The target was a Knr4/Smi1-like domain-containing protein from Vibrionaceae.

Target sequence: MNIRDKLVELGVKPSEQYYPTQNELPKNVEELVKIYKHSVLFYDDIIFVPQYLTGLEDKKKLLSVEVLWGLEDGNFNIFDENESLEDLEADEHLYSIGGSFGGIHICLSKNDDAVYFFVNDSEENTYKIFDNLQLFIEALKIGVL

Starting minibinder sequence: KRKEIRRELNPEMQKQSRKKIKELYEEAIKEGLTEEEIENAWLEIYEELDEIFDELFEILLAQ

Here is the predicted structure of the unmutated complex.
């Protein structure tokens, strides 16, 4: 299932507006964000089993997605959120695409499309969770905690 | 120790957040809130829960 169809299945409303190329975004991030334009605030619990365990999962091996950042000015803006990620001194190859509770950034690698959790922690802050964006989106489902 | 604290807190914070989010949407329907109003309220919930998480994390870390 392609990324757009999966997001619609999860309750995302695709943008009908024309979206011009955004040079400030990494190309893989731009292709994702242009689907919805506005931030996505998930009403349902969006859960997944990561391809690579982080040790942050619950007893059912689940992690969650709460929000995907958007392009509109204001709250949950992808540029503002990445400024925050830079202030936390995350690895330069990471670009934040969304958030999970606990101050977690969900990031794409600019280098290889891999997906990471970044947590604000002085000891261990970066966890690979999927080899690529397609695998991450395909793993998302509506669930119950 | 940090991971163990996060593993303990994350499921509880997710439950609290979902409860608050469901209450927000119930209020949104009842009051006829705009999308902008819902987004602002969601941000307030997200920020409040993040602050609570940080406080609890530091308390548990200090034990």
């Amino acid at each position: 299932m392609n990324i757009r169809d999966k997001l619609v299945e999860l309750g995302v409303k695709p943008s009908e507006q024309y979206y011009p190329t955004q040079n400030e975004l990494p190309k893989n991030v731009e292709e994702l964000v242009k689907i919805y334009k506005h931030s996505v605030l998930f009403y349902d619990d969006i859960i997944f089993v990561p391809q690579y365990l982080t040790g942050l999962e619950d007893k059912k091996k689940l992690l969650s997605v709460e929000v995907l950042w958007g392009l509109e000015d204001g709250n949950f803006n992808i540029f503002d959120e990445n400024e925050s990620l830079e202030d936390l001194e995350a690895d330069e190859h990471l670009y934040s695409i969304g958030g999970s509770f606990g101050g977690i950034h969900i990031c794409l690698s600019k280098n290889d499309d891999a997906v990471y959790f970044f947590v604000n922690d002085s000891e261990e802050n970066t966890y690979k969770i999927f080899d690529n964006l397609q695998l991450f989106i395909e793993a998302l489902k509506i669930g119950v905690l | 120790k940090r991971k163990e604290i996060r593993r303990e807190l994350n499921p509880e914070m997710q439950k609290q957040s979902r409860k608050k989010i469901k209450e927000l949407y119930e209020e949104a329907i009842k009051e006829g809130l705009t999308e902008e109003e819902i987004e602002n309220a969601w941000l307030e919930i997200y920020e409040e829960l993040d602050e609570i998480f940080d406080e609890l994390f530091e308390i548990l870390l200090a034990q």

All structures and changes in binding described here are computed predictions, and none was measured.

## Variant 1: R7W

In the binder's first helix, R7 made a hydrogen bond to the backbone of target G55. With R7W on the binder, predicted binding fell far below that of the starting design.

The variant could not be placed on the target with confidence, so there were no reliable new contacts to read. A bulky, rigid indole may be a poor substitute for a flexible arginine reaching toward a loop backbone. The change was dropped.

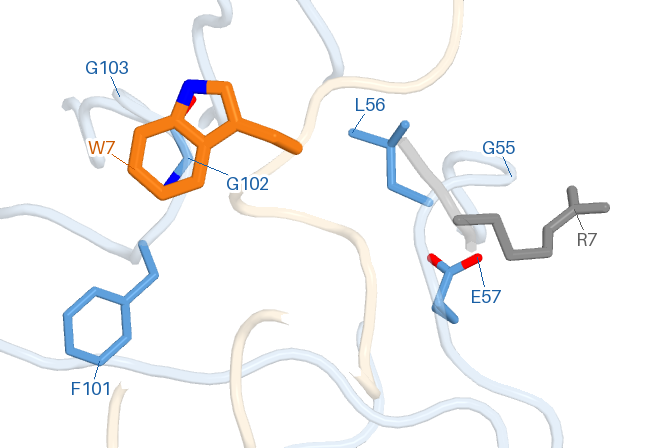
R7W, laid onto the earlier design's pose near target G55, L56 and E57, with the old side chain in gray, the new one in orange and target residues in blue. Only one of the repeated predictions is pictured each time, with dashes for its possible hydrogen bonds; the text follows the consensus of the predictions, so the two can differ.

## Variant 2: N10Y

Binder N10, one helical turn along, only grazed target L56 and F101. The N10Y variant was predicted to enhance affinity, and it became the best design so far.

The tyrosine packed against target I104. Elsewhere, binder K22 gained a salt bridge to target D45, and binder Y46 a hydrogen bond to target E66. The ring probably filled hydrophobic space that the short, polar asparagine had left open.

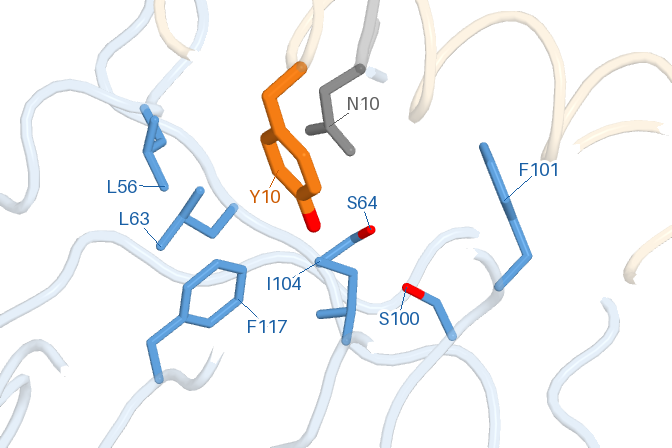
N10Y among target L56, F101 and I104.

## Variant 3: R18G + D50Q

Binder R18 hydrogen-bonded to the backbone of target F42, Y43 and D44, formed salt bridges with D45 and E66, and rested against L145. Binder D50, in the second helix, had little contact with target F101 and G102. The predicted effect of R18G + D50Q was strongly unfavorable for binding, and neither change was kept.

G18 scarcely reached target D45, while Q50 gained a hydrogen bond to the backbone of target G102. Loss of the arginine's polar network was the likelier cause, although the paired changes could not be separated.

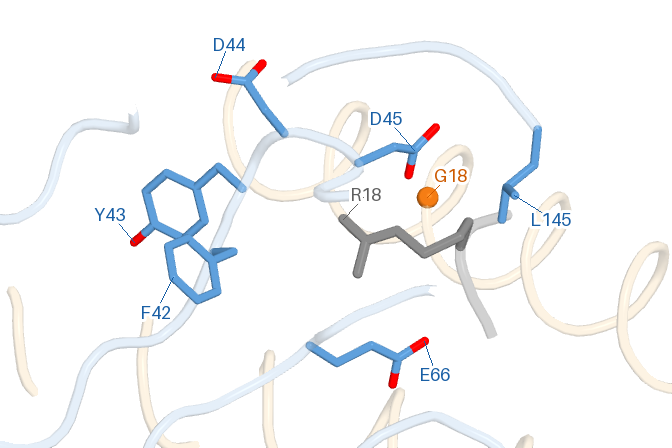
R18G beside target F42, Y43, D44, D45 and E66.

## Variant 4: K22W

Binder K22 lay against target Y43 and formed a salt bridge with D45. K22W sent predicted binding sharply down from the best design so far, and lysine stayed.

The tryptophan still packed on target Y43 but could not pair with D45. Lysine offers both a hydrocarbon stem for an aromatic neighbor and a charged tip for an acidic one, a combination that probably suited this site better than a large ring.

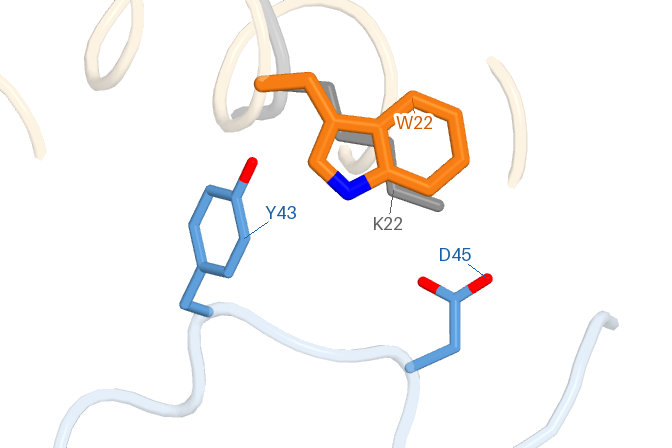
K22W beside target Y43 and D45.

## Variant 5: R18A

This change returned to binder R18, with its bonds to the target's F42–D44 backbone and to D45 and E66. The R18A variant was predicted to reduce affinity and was set aside.

Alanine barely reached target D45, and binder K22 also lost its contacts with target Y43 and D45. Since alanine favors helices, the loss pointed to the missing side-chain interactions more than to a weakened helix.

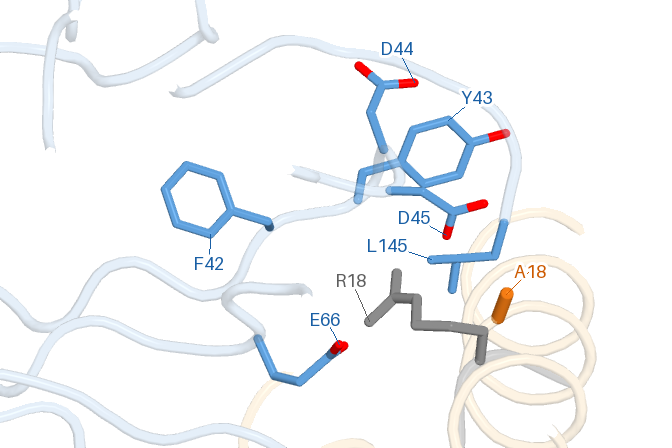
R18A near target F42, Y43, D44, D45 and E66.

## Variant 6: S17G

Binder S17 hydrogen-bonded to target E66 and packed on F101. The computed effect of S17G was favorable for binding, making this the best design so far.

Glycine itself hardly touched target F101, but binder Q14 now packed on that residue and hydrogen-bonded to its backbone. Binder R6 also gained contact with target V119. Removing the side chain may have let the helix settle more comfortably around F101, outweighing the lost hydrogen bond.

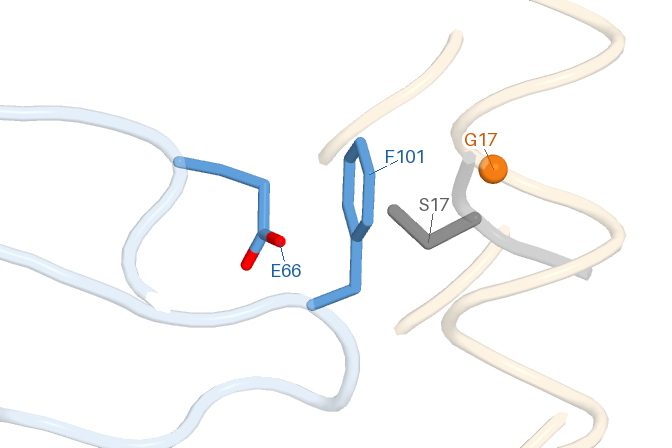
S17G next to target E66 and F101.

## Variant 7: G17A

Binder G17 had only marginal contact with target F101. With G17A, predicted binding went down relative to the best design so far, so glycine was retained.

The added methyl group packed on target F101, but binder Q14 lost its backbone hydrogen bond there, and binder Y10 lost contact with target L63 and F117. Both serine and alanine had now fared worse than glycine, suggesting that even a small side chain here interfered with the neighbors' fit.

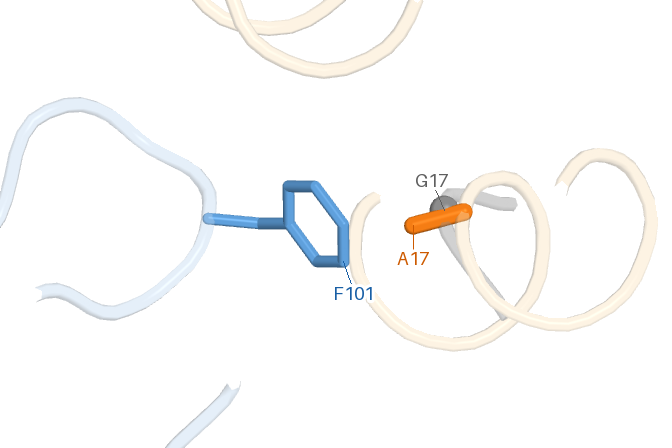
G17A next to target F101.

## Variant 8: K3T

Near the start of the first helix, binder K3 hydrogen-bonded to the backbone of target T54, packed on G55 and Y127, and formed a salt bridge with E124. In the modelled complex, K3T was an affinity-reducing change, and it was not kept.

Threonine only brushed target E124 and Y127. It was probably too short to span the site, and it had no charge to offer the glutamate.

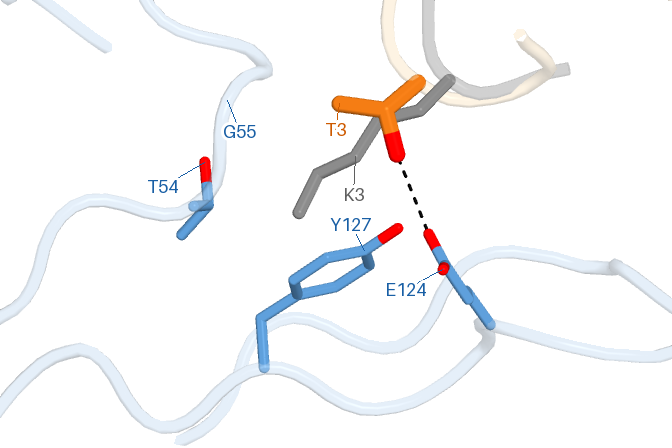
K3T among target T54, G55, E124 and Y127.

## Variant 9: R18K

In the best design so far, binder R18 packed on target D45 and L145 and made salt bridges with D45 and E66. The predicted effect of R18K was roughly neutral for binding, and arginine remained in place.

Lysine kept the salt bridge to target D45, hydrogen-bonded to the D44 backbone and packed on F101. Set beside the alanine and glycine variants, this suggested that the site needed a long, positively charged side chain, though not necessarily arginine.

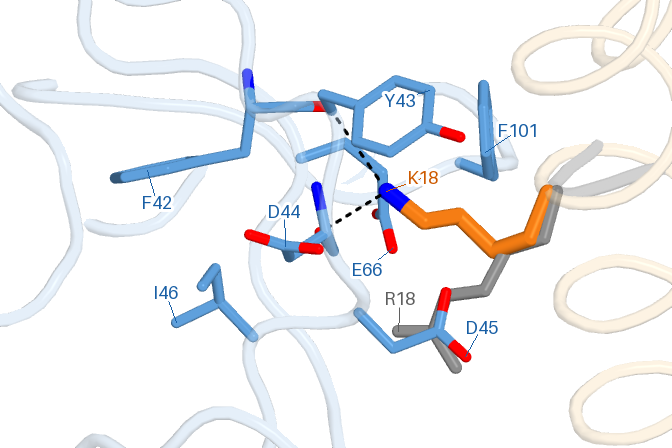
R18K near target D44, D45, E66 and F101.

## Variant 10: E39F

Binder E39, early in the second helix, packed on target N75. E39F lowered predicted binding compared with the best design so far and was discarded.

The phenylalanine touched target L41, N75 and F76. At the far end of the interface, however, binder K3 lost its contacts with target T54 and G55, and binder R2 its hydrogen bond to target S122. The ring may have gained local packing at the cost of shifting the whole binder.

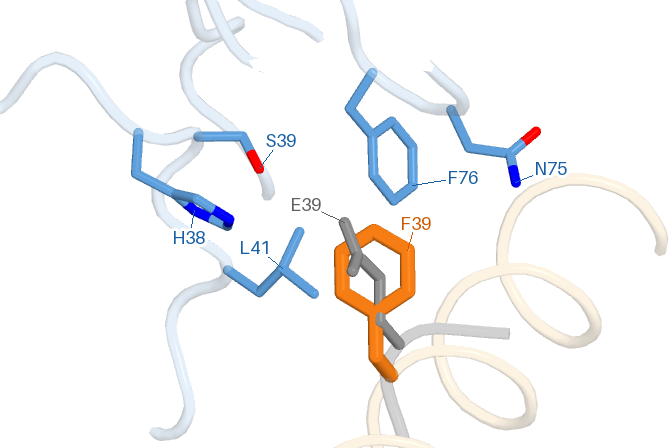
E39F near target L41, N75 and F76.

## Variant 11: E39N + W42Y

Binder E39 rested on target N75, while binder W42 packed against target L41, E66, V67, F76 and F101. The E39N + W42Y variant was predicted to enhance affinity, and both changes entered the best design so far.

N39 packed on target L41 and hydrogen-bonded to N75. Binder Y42 packed on target L41 and F42, and hydrogen-bonded to the backbone of F42 and E66. Tyrosine kept an aromatic surface while its hydroxyl could serve nearby backbone groups. The added hydrogen bonds plausibly helped, but neither change could take the credit alone.

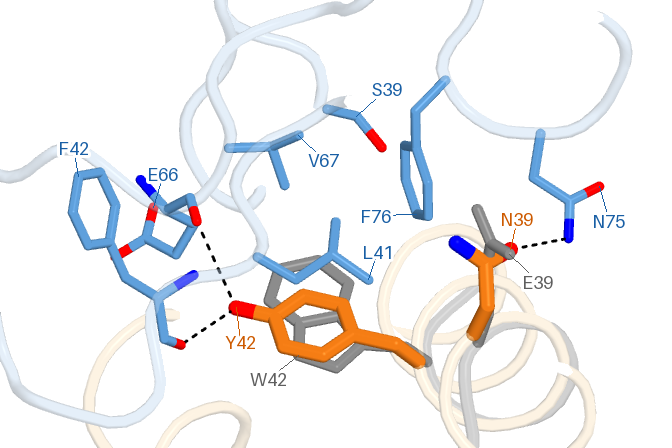
E39N + W42Y among target L41, F42, E66, N75 and F76.

## Variant 12: R2M + L49F

Binder R2 packed on target D121 and E123 and formed a salt bridge with D121. Binder L49 lay against target F101. The computed effect of R2M + L49F was unfavorable for binding, and the pair was dropped.

M2 made no lasting contact with the target, and its neighbor K3 lost its hold on target T54 and G55. F49 packed on target F101 much as leucine had. Removing a positive charge beside an acidic loop was a plausible cause, though the larger ring at position 49 may have contributed.

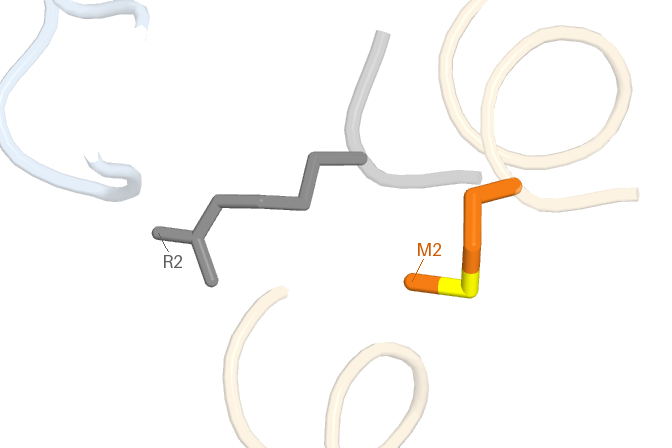
R2M, with the old binder laid onto the new pose and no target residue close enough to be drawn.

## Variant 13: Y42L + Y46F

Binder Y42 hydrogen-bonded to the backbone of target F42 and E66. Binder Y46 packed against target V67, W69, F76, G99, S100 and F101, and hydrogen-bonded to the S100 backbone. With Y42L + Y46F, predicted binding dropped far below the best design so far, and both tyrosines stayed.

L42 packed on target L41 and F76, and F46 on E66, F76 and F101, but the backbone hydrogen bonds were gone. Hydrophobic packing alone seemed insufficient here, although the variant did not show which tyrosine mattered more.

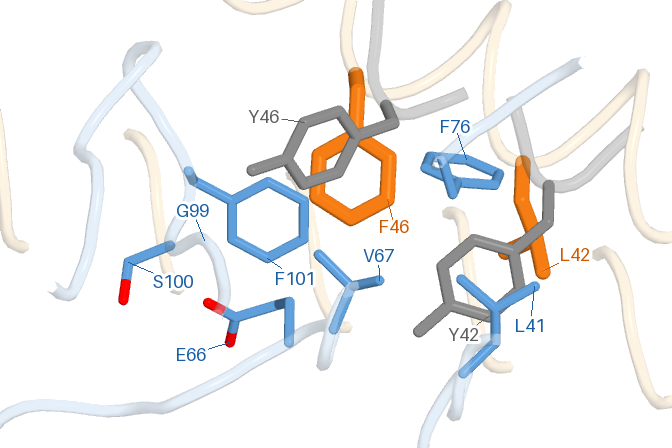
Y42L + Y46F among target L41, E66, F76, S100 and F101.

## Variant 14: N39E + L43Y

Binder N39 packed on target L41 and hydrogen-bonded to N75, while binder L43 packed on target N75 and F76. The N39E + L43Y variant was predicted to be about neutral for affinity and was not adopted.

E39 kept the contact with target L41 but lacked the hydrogen bond, and the new binder tyrosine touched the same residues as the leucine. This hinted that W42Y had mattered more than E39N in the earlier pair, though L43Y could have masked a loss.

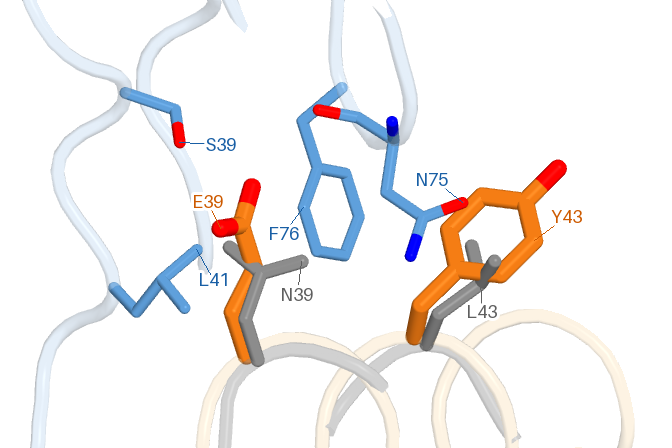
N39E + L43Y near target L41, N75 and F76.

## Variant 15: K22G + D50R

Binder K22 packed on target Y43, and binder D50 only skimmed target G102 and G103. The predicted effect of K22G + D50R was unfavorable for binding, so neither change was carried forward.

G22 had no stable target contact. R50 packed on target G102 and G103 and reached E81 for a salt bridge, while binder R2, K3 and R7 each lost some packing. The missing lysine, a shift caused by the new arginine, or both could have been responsible.

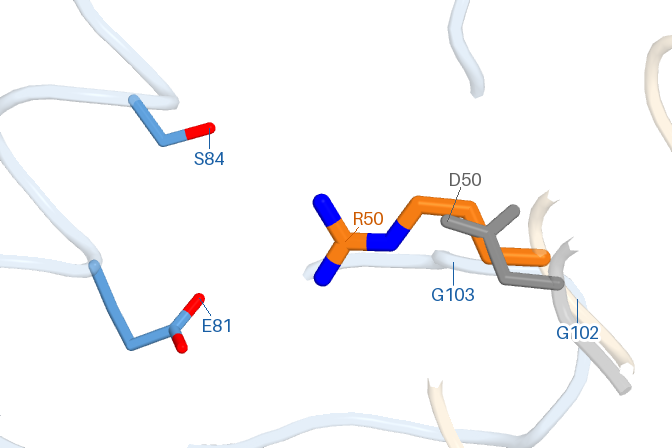
D50R near target E81, G102 and G103.

## Variant 16: K22P

Binder K22, resting on target Y43, was now changed alone. K22P took predicted binding down from the best design so far and was not kept.

Proline made little contact with target Y43, and binder R18 lost its hydrogen bond to the backbone of target F42. Proline lacks lysine's reach and cannot donate the backbone hydrogen bond that a helix needs, so it may have disturbed both the contact and the helix.

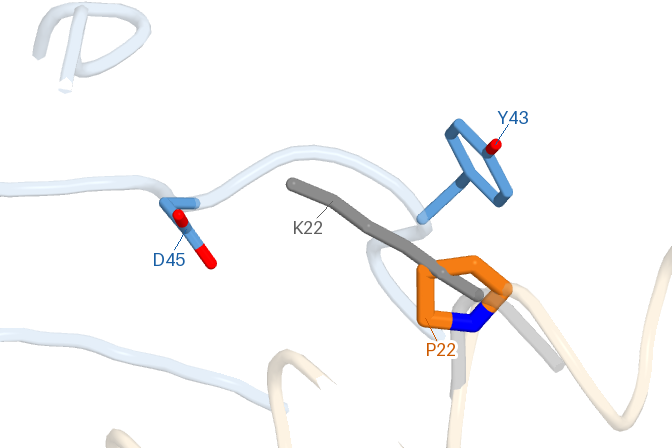
K22P beside target Y43 and D45.

## Variant 17: I21M + N40Q

Binder I21 lay just at the edge of contact with target F42, Y43 and F101, and binder N40 hydrogen-bonded to target N75. The I21M + N40Q variant was predicted to reduce affinity greatly and was set aside.

M21 packed on target F101, and Q40 kept the bond to N75, so the local contacts did not explain the loss. Farther away, binder K3 lost contact with target T54, G55 and Y127. The longer side chains may have displaced the binder, but their effects could not be told apart.

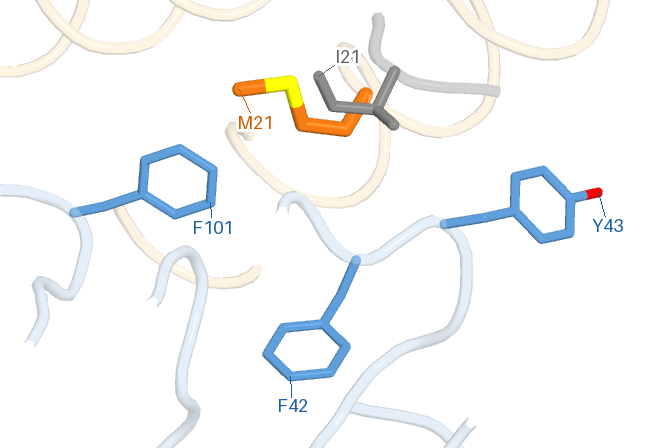
I21M near target F42, Y43 and F101.

## Variant 18: R7K

Binder R7 packed along target G55 and L56. The computed effect of R7K was unfavorable for binding, and arginine was retained.

Lysine kept the charge but only grazed those residues. Since tryptophan had also fared poorly, the site appeared to favor arginine's particular combination of reach, flexibility and a flat tip.

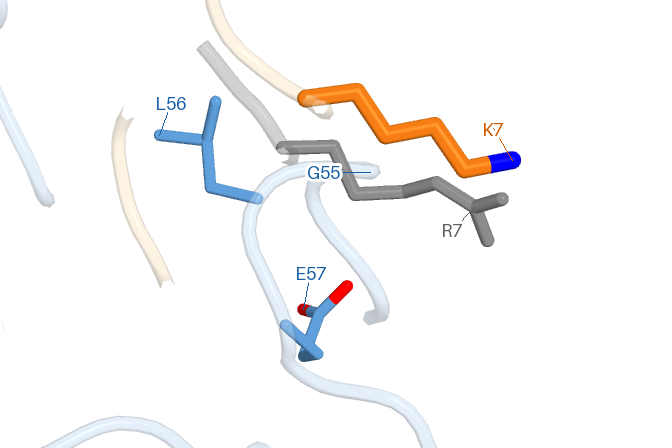
R7K beside target G55, L56 and E57.

## The resulting design

The best design overall came from variant 11 and carried N10Y + S17G + E39N + W42Y. It was predicted to bind far better than the starting design, with a confidently modelled interface.

Final sequence: KRKEIRRELYPEMQKQGRKKIKELYEEAIKEGLTEEEINNAYLEIYEELDEIFDELFEILLAQ

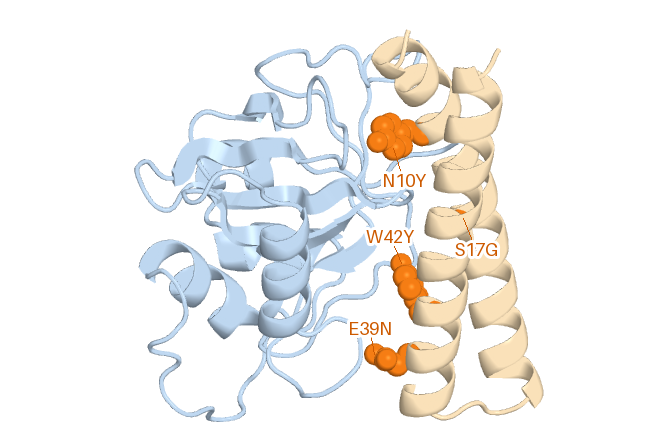
The whole final complex, with the target in pale blue, the binder in pale orange and the side chains that differ from the start as orange spheres.

## What this target wants from a binder

Along the binder's first helix, the predictions favored long, positive side chains facing the target's acidic loops. Binder R2 and R6 paired with target D121, and binder K3 with target E124. Binder position 18 accepted arginine or lysine against target D45. Position 7 preferred arginine against target G55 and L56, and position 22 did best with lysine on target Y43.

Between these polar contacts, the predictions favored tyrosine at binder position 10, packed among target L56, G102, I104 and V119, and glycine at position 17, leaving room near target F101. On the second helix they favored tyrosines at positions 42 and 46, which combined packing with hydrogen bonds to the target's backbone. Binder N39, N40 and L43 covered the patch around target N75, where positions 39 and 43 showed some tolerance.

The predictions argued against shortening the basic side chains, placing tryptophan at position 7 or 22, proline at 22 or phenylalanine at 39, and making positions 42 and 46 both purely hydrophobic. A new local contact was often not enough when the first helix lost its contacts with the target's T54–L56 loop.